Researcher: The target is the membrane-bound lysozyme-inhibitor of c-type lysozyme from Hyphomicrobiales.
Target sequence: MSFRLLSRLSTAVSLLLLPAIAEAKLARCFTTSDGYYDCDFRATDKDGSFEISAKRKPRYILVMEEPGLASAFVNLGTDRNVSLPGKFKRNKQDLACWFNDESRTRICAW
Starting nanobody, numbered sequentially along the chain: DVQLVESGGGLVQPGGSLRLSCAASESISSDDALAWYRQGPGEQRELVAVILGGGKTDYADSVKGRFTISRDNAKNMVYLLMSNLRPEDTAVYYCNRQGAQPWGQGTQVTVSS

Computed backbone of the complex, before any changes:
Amino acid sequence: MSFRLLSRLSTAVSLLLLPAIAEAKLARCFTTSDGYYDCDFRATDKDGSFEISAKRKPRYILVMEEPGLASAFVNLGTDRNVSLPGKFKRNKQDLACWFNDESRTRICAW
Amino acid sequence: DVQLVESGGGLVQPGGSLRLSCAASESISSDDALAWYRQGPGEQRELVAVILGGGKTDYADSVKGRFTISRDNAKNMVYLLMSNLRPEDTAVYYCNRQGAQPWGQGTQVTVSS
């Protein structure tokens, strides 16, 4: 009786418990600080916000304020994120890339 | 990998000052984030001060107004000027680039009367 209930509940609960957060995907990253490297890309919402990370590299967090415009943070290996100055605008010629006119920095994930 | 070596720690009385130095083994890009961290006994390593590419700085709330991070790219040096030190500032201090391993040995700061 309990085993049959667990089987049915596990099926339904598994569907309800599936995370809305996308799993990390392999990508090729570029940042002005570190150049090109292999990275993990993870979408963090449905509006296009994402994170990129790699072993021995900072984690970057881009949070969409509106389509094509993001605020950004960097995680430098602690529980605290550091706000990056300025905003990142999506490059219309390469949609994987985001450019910050204030800092002259670029973040791309292909 | 760039190697970073911390120095300048020591024993200081409350209210005192110290300047920590960090020597890099090779040139540091002006776009790199450079930071000082500290770790007290049994604690997690925490971010104390950061200087981003472009020169913007940020500090932990507990050290704002007392600590100043700076960099000298020509000498491949990073500094932390610590003023008005408190016993709570006692820790091993680490310098790092981009939050990346490996970490240096650190330099001990002890604030005690």
Every structure and every effect discussed here is a model's prediction, and none has been checked by experiment.
The first design is Ala33Ile/Asp58Glu, in CDR1 and CDR2. Would it leave the binder binding the target any differently from the starting nanobody, our first reference?

Modeller: In the reference, the binder's Ala33 rests on the target's Leu76, and its Asp58 forms a salt bridge with the target's Arg80. Yes, the pair is predicted to bind more strongly, so it becomes the reference. Ile33 now covers Val74 as well as Leu76, while Glu58 keeps the bridge and also touches Val82. Larger side chains probably bury more of the target's nonpolar surface, but the two replacements came together and can't be credited separately.

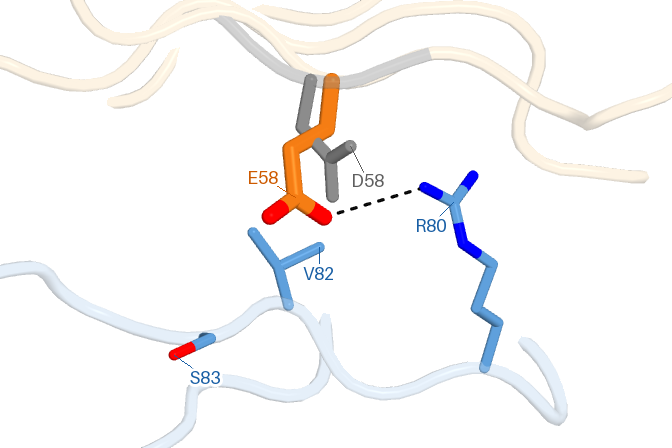
Asp58Glu near target residues Arg80, Val82 and Ser83, with the old side chain in gray, the new one in orange and the target in blue. The close-ups each come from a single predicted structure, whose polar contacts are dashed; the text counts only contacts that most of the models share.

Researcher: Next is Gln98Tyr, in CDR3. Does it reduce the binder's affinity for the target?

Modeller: Gln98 hydrogen-bonds to the target's Ser33 and Asp34 and lies against Pro58. Yes, the predicted affinity falls sharply, and the reference stays. The model can't settle on a reliable placement, so there are no new contacts to read. Tyrosine lacks glutamine's amide and is bulkier, which may be why it doesn't substitute.

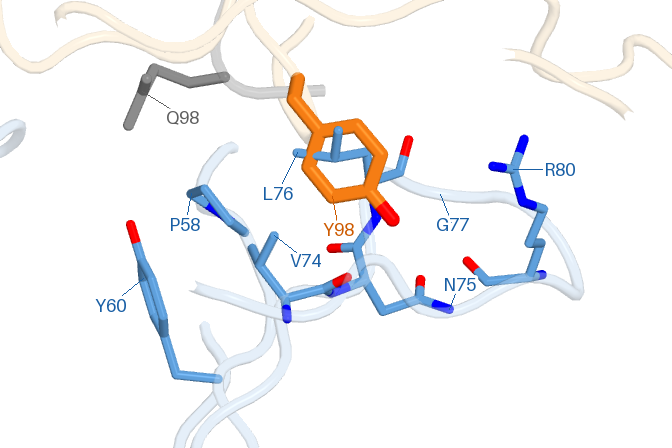
Gln98Tyr laid onto the earlier design's pose, near target residues Pro58, Tyr60, Val74, Asn75, Leu76, Gly77 and Arg80.

Researcher: Then Pro102Phe, also in CDR3. Is it likely to strengthen binding?

Modeller: Pro102 makes only slight contact with the target's Arg56. No, it probably weakens binding, and by a large margin; the reference is unchanged. The complex is no longer modelled with confidence. So small a contact doesn't explain so large a loss, though phenylalanine's extra bulk may be hard to accommodate.

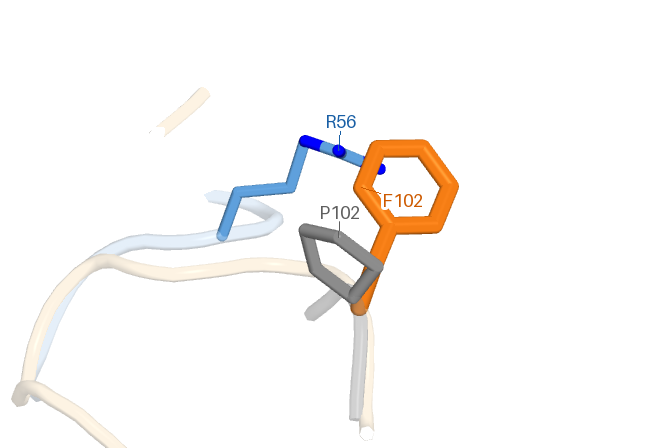
Pro102Phe laid onto the earlier design's pose, near target residue Arg56.

Researcher: What about Ala100Asp? Does it improve binding, or is it a liability?

Modeller: Ala100 sits against the target's Arg56. The replacement is a liability, with binding predicted to be far weaker, so the reference stands. An acid beside an arginine sounds attractive, yet no dependable interface emerges. The contacts don't say why.

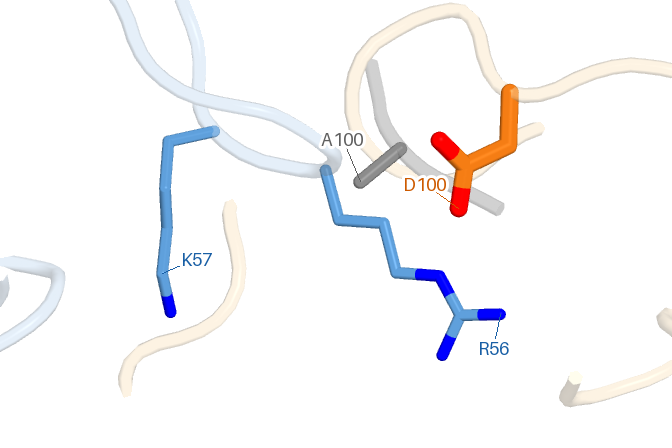
Ala100Asp near target residues Arg56 and Lys57.

Researcher: Back to position 98 with Gln98Arg. Would it leave the binder binding the target any differently from the reference?

Modeller: The glutamine being replaced bonds to Ser33 and Asp34 and packs against Pro58. Yes, much more weakly, by prediction, and the reference is kept. Arg98 does form a salt bridge with the target's Asp34, hydrogen-bonds to the backbone of Ser33 and still touches Pro58. But the binder's Asp31 loses its packing on Ser33, and Ile33 loses Val74. The new charge pair apparently doesn't make up for what the larger side chain disturbs.

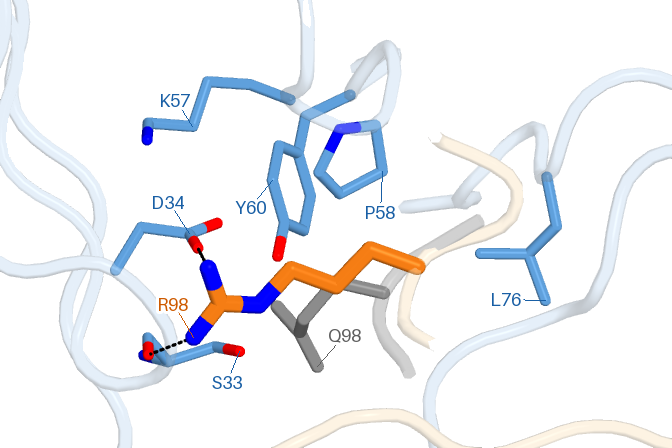
Gln98Arg near target residues Ser33, Asp34, Lys57, Pro58, Tyr60 and Leu76.

Researcher: Gln98His is smaller than arginine and still polar. Does it reduce the binder's affinity for the target?

Modeller: The same contacts are at stake: Ser33, Asp34 and Pro58. Yes, the computed affinity drops a great deal, and the reference remains. His98 keeps Asp34 and Pro58 but loses the bond to Ser33. The whole pose shifts, Ile33 comes away from Val74, and the binder's Lys56 loses its hydrogen bond to the backbone of Ser83. Being polar is evidently not enough here; the amide itself may matter.

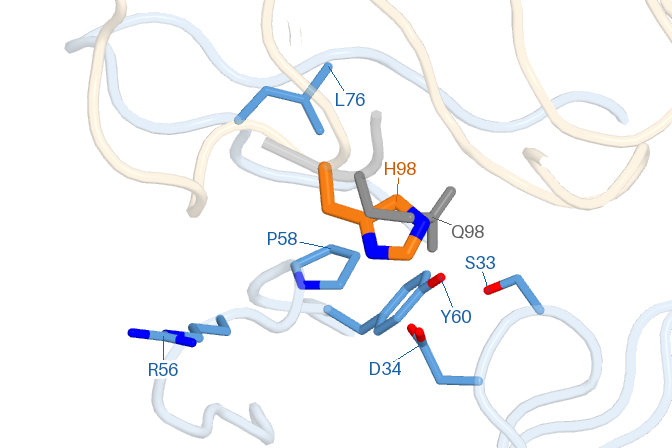
Gln98His near target residues Ser33, Asp34, Arg56, Pro58, Tyr60 and Leu76.

Researcher: And Gln98Ala, which simply trims the side chain. Is it likely to strengthen binding?

Modeller: Gln98's two hydrogen bonds, to Ser33 and Asp34, are what alanine can't make. No, it probably weakens binding greatly, and the reference holds. Ala98 still touches Pro58, and the backbone of Asp31 picks up a hydrogen bond to Ser33. Against that, Asp31 no longer packs on Ser33, and the Ile33–Val74 and Lys56–Ser83 contacts disappear. The lost polar group is the likely cause.

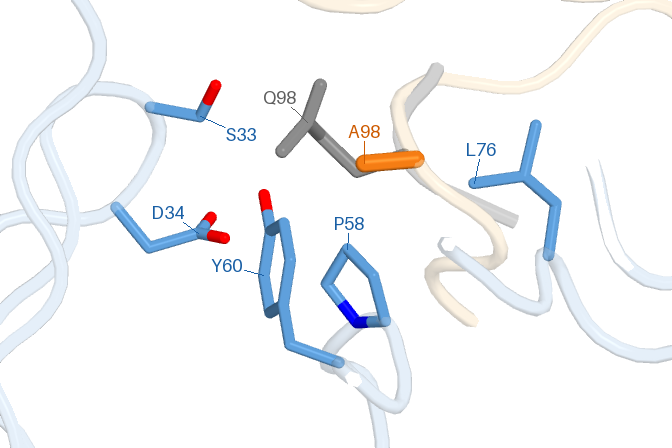
Gln98Ala near target residues Ser33, Asp34, Pro58, Tyr60 and Leu76.

Researcher: The next design is Gly99Ile/Gln101Leu, both in CDR3. Does it improve binding, or is it a liability?

Modeller: Gly99 lightly brushes the target's Leu76, and Gln101 does the same to Arg56. The pair is a liability, predicted to bind far more weakly, and the reference stays. The model offers no trustworthy arrangement. Both side chains become greasy, and position 99 gains much bulk, but this design can't show which replacement does the harm.

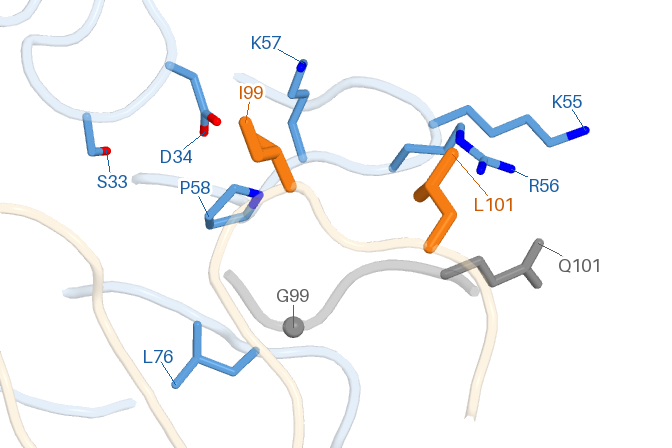
Gly99Ile/Gln101Leu laid onto the earlier design's pose, near target residues Ser33, Asp34, Lys55, Arg56, Lys57, Pro58 and Leu76.

Researcher: In CDR2, take Lys56Tyr. Would it leave the binder binding the target any differently from the reference?

Modeller: Lys56 hydrogen-bonds to the backbone of the target's Ser83 and packs on Pro85. Yes, more strongly, according to the model, so Lys56Tyr is carried forward into a new reference. Tyr56 gives up the Ser83 bond but keeps its place on Pro85. An aromatic ring generally suits a proline surface, which probably outweighs the lost bond.

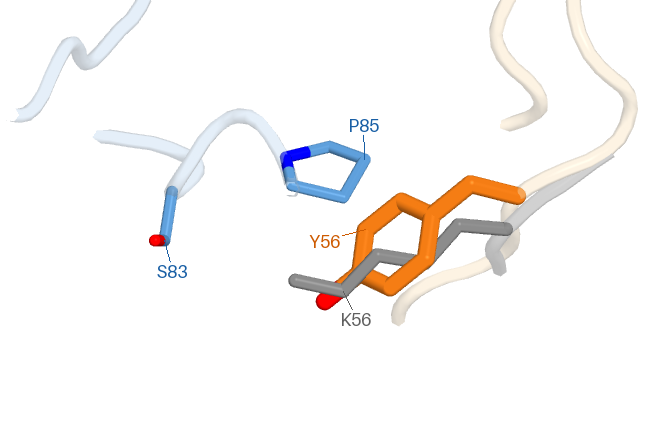
Lys56Tyr near target residues Ser83 and Pro85.

Researcher: From that reference, consider Asp31Thr/Asp32Leu in CDR1. Does it reduce the binder's affinity for the target?

Modeller: Asp31 packs on the target's Thr32 and Ser33, while Asp32 only grazes Ser33. Yes, the expected loss of affinity is large, and the reference is unchanged. No binding arrangement is predicted with confidence. Two negative charges vanish at once, so the design can't say which aspartate matters more.

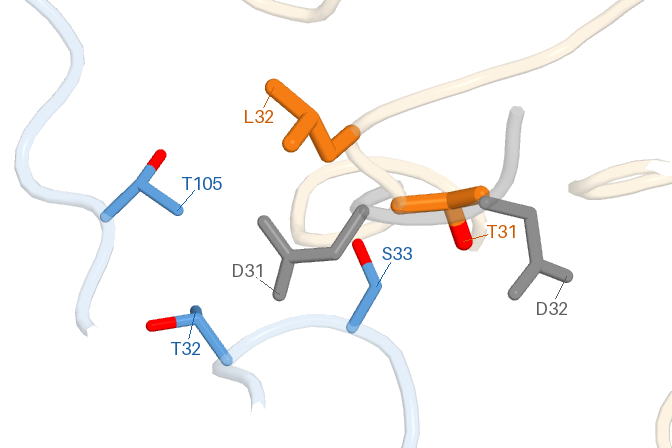
Asp31Thr/Asp32Leu near target residues Thr32, Ser33 and Thr105.

Researcher: Asp31Lys changes just the first of those. Is it likely to strengthen binding?

Modeller: Here too, Asp31 starts out packed on Thr32 and Ser33. No, it probably weakens binding, though less drastically than many designs so far; the reference stays. Lys31 holds Thr32, its backbone bonds to Ser33, and its side chain reaches the backbone of Ser103. Meanwhile Gln98 loses its bond to Ser33. Reversing the charge seems to cost more than the new contacts return.

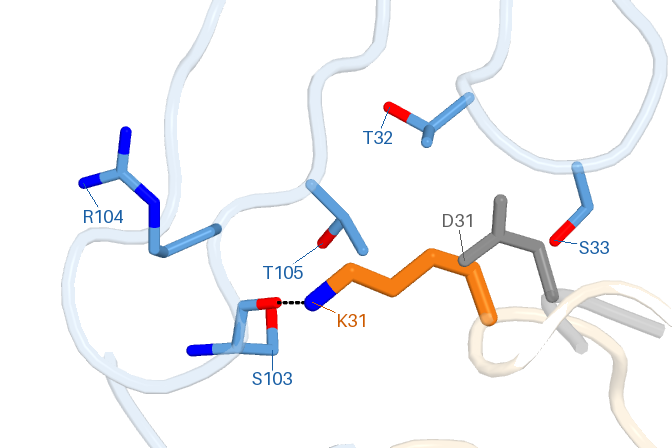
Asp31Lys near target residues Thr32, Ser33, Ser103, Arg104 and Thr105.

Researcher: Now Tyr56Phe/Gln101Gly. Does it improve binding, or is it a liability?

Modeller: Tyr56 lies on the target's Pro85, and Gln101 uses its backbone to hydrogen-bond to Arg56. Neither; the design is predicted to be about neutral, and the reference is retained. Phe56 still covers Pro85. Gly101 has no steady contact, but the binder's Arg97 gains a salt bridge with Asp34. Tyrosine's hydroxyl may be dispensable, though one replacement could be masking the other.

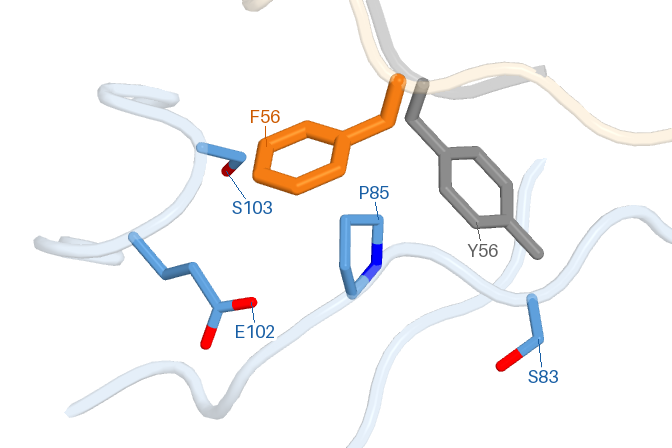
Tyr56Phe near target residues Ser83, Pro85, Glu102 and Ser103.

Researcher: Asp32Gly removes the other CDR1 aspartate on its own. Would it leave the binder binding the target any differently from the reference?

Modeller: Asp32 has only marginal contact with Ser33. Yes, somewhat more weakly, by prediction, so the reference stays. Gly32 touches Ser33 just as lightly, so the effect looks indirect. Ile33 and Arg97 gain contacts with Ser33, but Asp31 and Gln98 lose theirs, and the binder's Val50 comes off Val82.

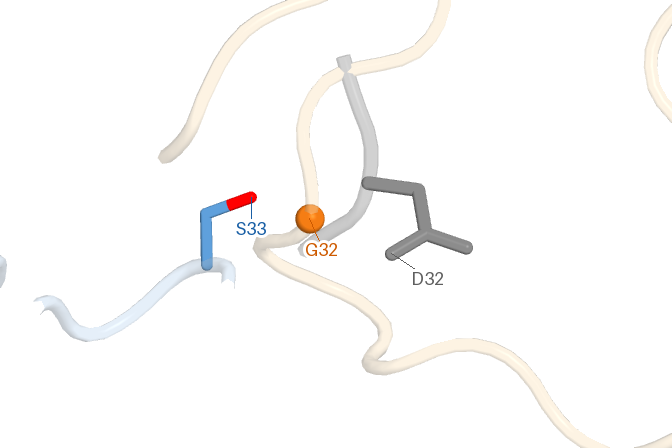
Asp32Gly near target residue Ser33.

Researcher: Combine it as Asp32Gly/Tyr56Phe. Does that reduce the binder's affinity for the target?

Modeller: The starting contacts are Asp32's faint one with Ser33 and Tyr56's packing on Pro85. No, the modelled affinity stays about as it is, and so does the reference. Phe56 covers Pro85 and also reaches Glu102 and Ser103, while Arg97 pairs with Asp34. Those additions may offset the cost seen with Asp32Gly alone.

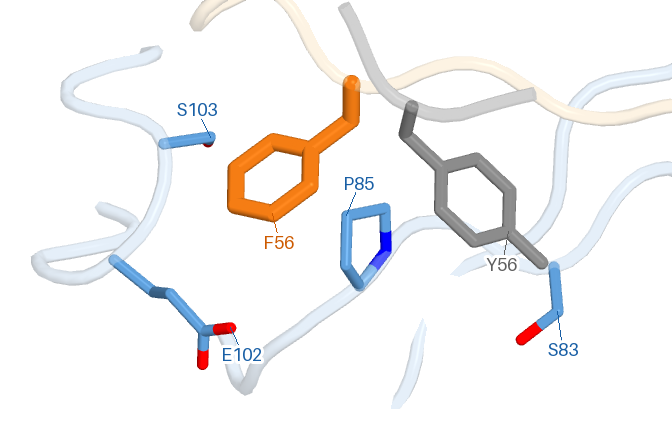
Tyr56Phe, from the design that also carries Asp32Gly, near target residues Ser83, Pro85, Glu102 and Ser103.

Researcher: Gly99Leu tests position 99 by itself. Is it likely to strengthen binding?

Modeller: Gly99 merely skims Leu76. No, it probably weakens binding severely, leaving the reference in place. The predicted complex becomes unreliable. Since this is a single replacement, a bulky side chain at 99 appears harmful in its own right, probably for lack of room.

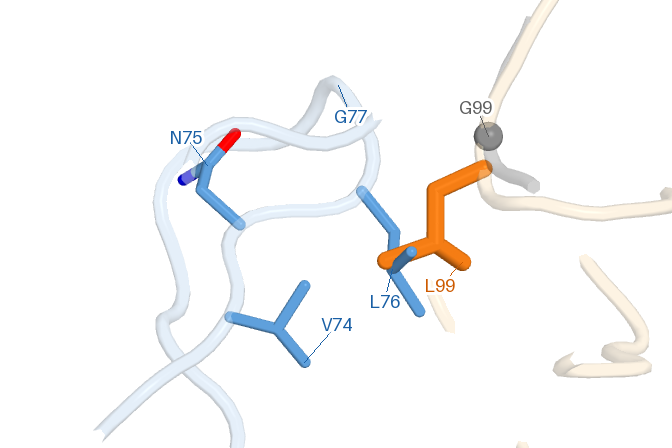
Gly99Leu laid onto the earlier design's pose, near target residues Val74, Asn75, Leu76 and Gly77.

Researcher: Next, Gln98Val/Ala100Asp. Does it improve binding, or is it a liability?

Modeller: Gln98 bonds to Ser33 and Asp34 and packs on Pro58; Ala100 packs on Arg56. It's a liability, with a large predicted loss, and the reference stands. No firm pose results. Valine can't supply glutamine's hydrogen bonds, but Ala100Asp was already harmful alone, so valine's share is unknown.

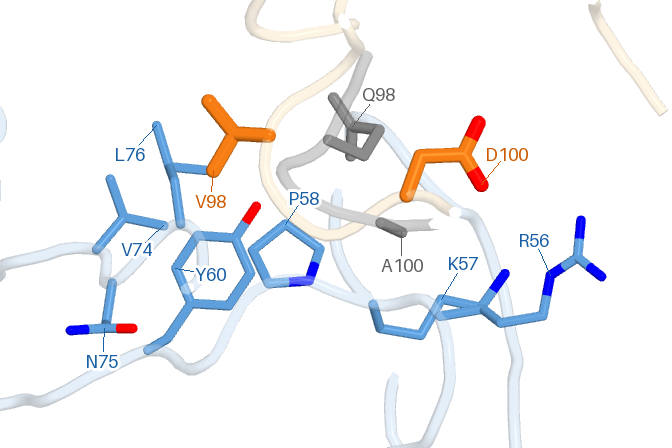
Gln98Val/Ala100Asp laid onto the earlier design's pose, near target residues Arg56, Lys57, Pro58, Tyr60, Val74, Asn75 and Leu76.

Researcher: Asp31Asn/Gln98Tyr pairs a mild CDR1 change with a tyrosine at 98. Would it leave the binder binding the target any differently from the reference?

Modeller: Asp31 packs on Thr32 and Ser33, and Gln98 makes its usual contacts with Ser33, Asp34 and Pro58. Yes, far more weakly, by prediction, and the reference doesn't change. Again the interface can't be modelled reliably. Gln98Tyr did similar damage alone, so this says little about asparagine at 31.

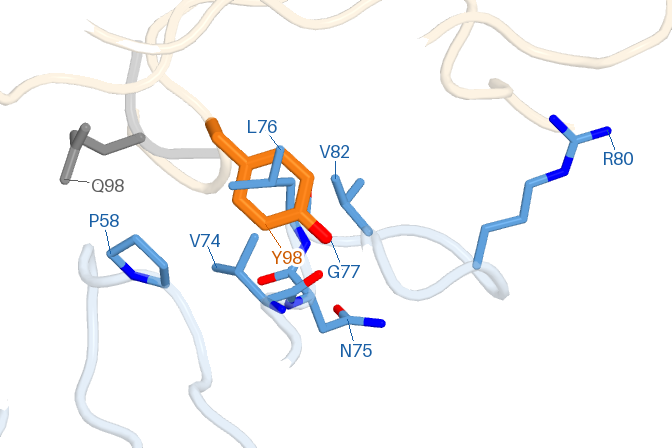
Gln98Tyr, from the design that also carries Asp31Asn, laid onto the earlier design's pose near target residues Pro58, Val74, Asn75, Leu76, Gly77, Arg80 and Val82.

Researcher: And Leu52Tyr/Gln98Tyr? Does it reduce the binder's affinity for the target?

Modeller: Leu52 packs on the target's Leu84 and Pro85, and Gln98 is as before. Yes, the predicted reduction is large, and the reference survives. The model finds no convincing pose. Tyrosine at 98 could account for this too, so Leu52Tyr remains unjudged.

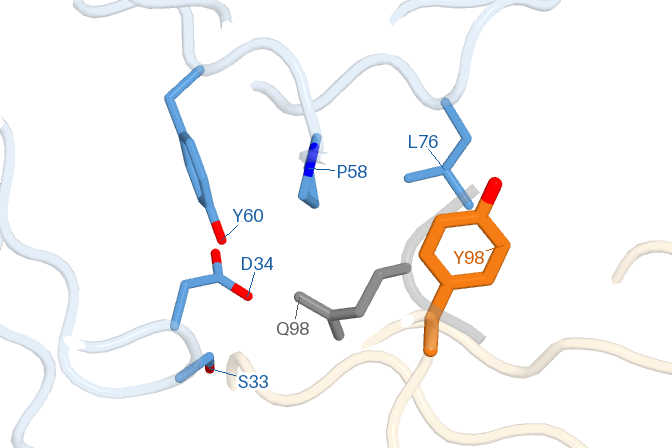
Gln98Tyr, from the design that also carries Leu52Tyr, near target residues Ser33, Asp34, Pro58, Tyr60 and Leu76.

Researcher: Which design is best overall, then?

Modeller: The one carrying Ala33Ile, Asp58Glu and Lys56Tyr, predicted to bind far more strongly than the starting nanobody.
Best design: DVQLVESGGGLVQPGGSLRLSCAASESISSDDILAWYRQGPGEQRELVAVILGGGYTEYADSVKGRFTISRDNAKNMVYLLMSNLRPEDTAVYYCNRQGAQPWGQGTQVTVSS

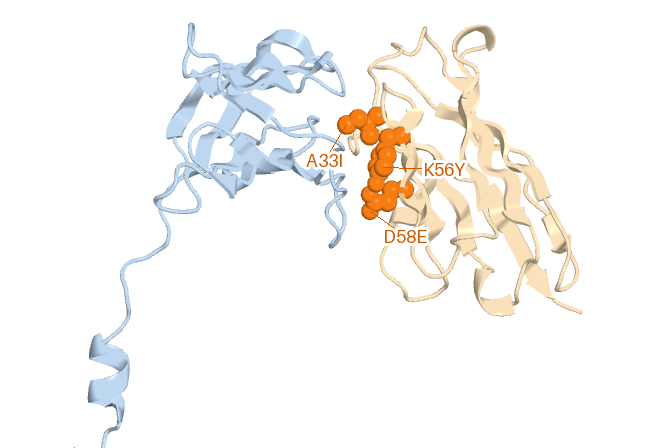
The whole final complex, with the target in pale blue, the binder in pale orange and the side chains that differ from the start as orange spheres.

Researcher: What does this target want from a binder?

Modeller: The predictions favor a nonpolar centre framed by a few exact polar contacts. At 33, isoleucine covers the target's Val74 and Leu76; Val50 and Leu52 extend that surface over Val82, Leu84 and Pro85. At 56, an aromatic ring on Pro85 is favored, and phenylalanine seems to serve about as well as tyrosine. Glu58 arrived together with Ile33, so its own value is uncertain; in the final model it touches Val82, and its bridge to Arg80 is no longer seen.

Position 98 is the strictest: tyrosine, arginine, histidine and alanine each cost a great deal, so keep the glutamine that bonds to Ser33 and Asp34. Nearby, keep Gly99 free of bulky side chains, Ala100 small and uncharged, and Pro102 as it is. Gln101 is less clear, since glycine was tolerated alongside Phe56, while leucine was tried only with a harmful kind of change at 99. In CDR1, keep Asp31 rather than lysine, and preferably Asp32 too, though its loss looked neutral alongside Phe56. Asp1, which pairs with Arg56, and Tyr37, which bonds to the backbone of Leu76, were never varied, so their importance is inferred from contacts alone.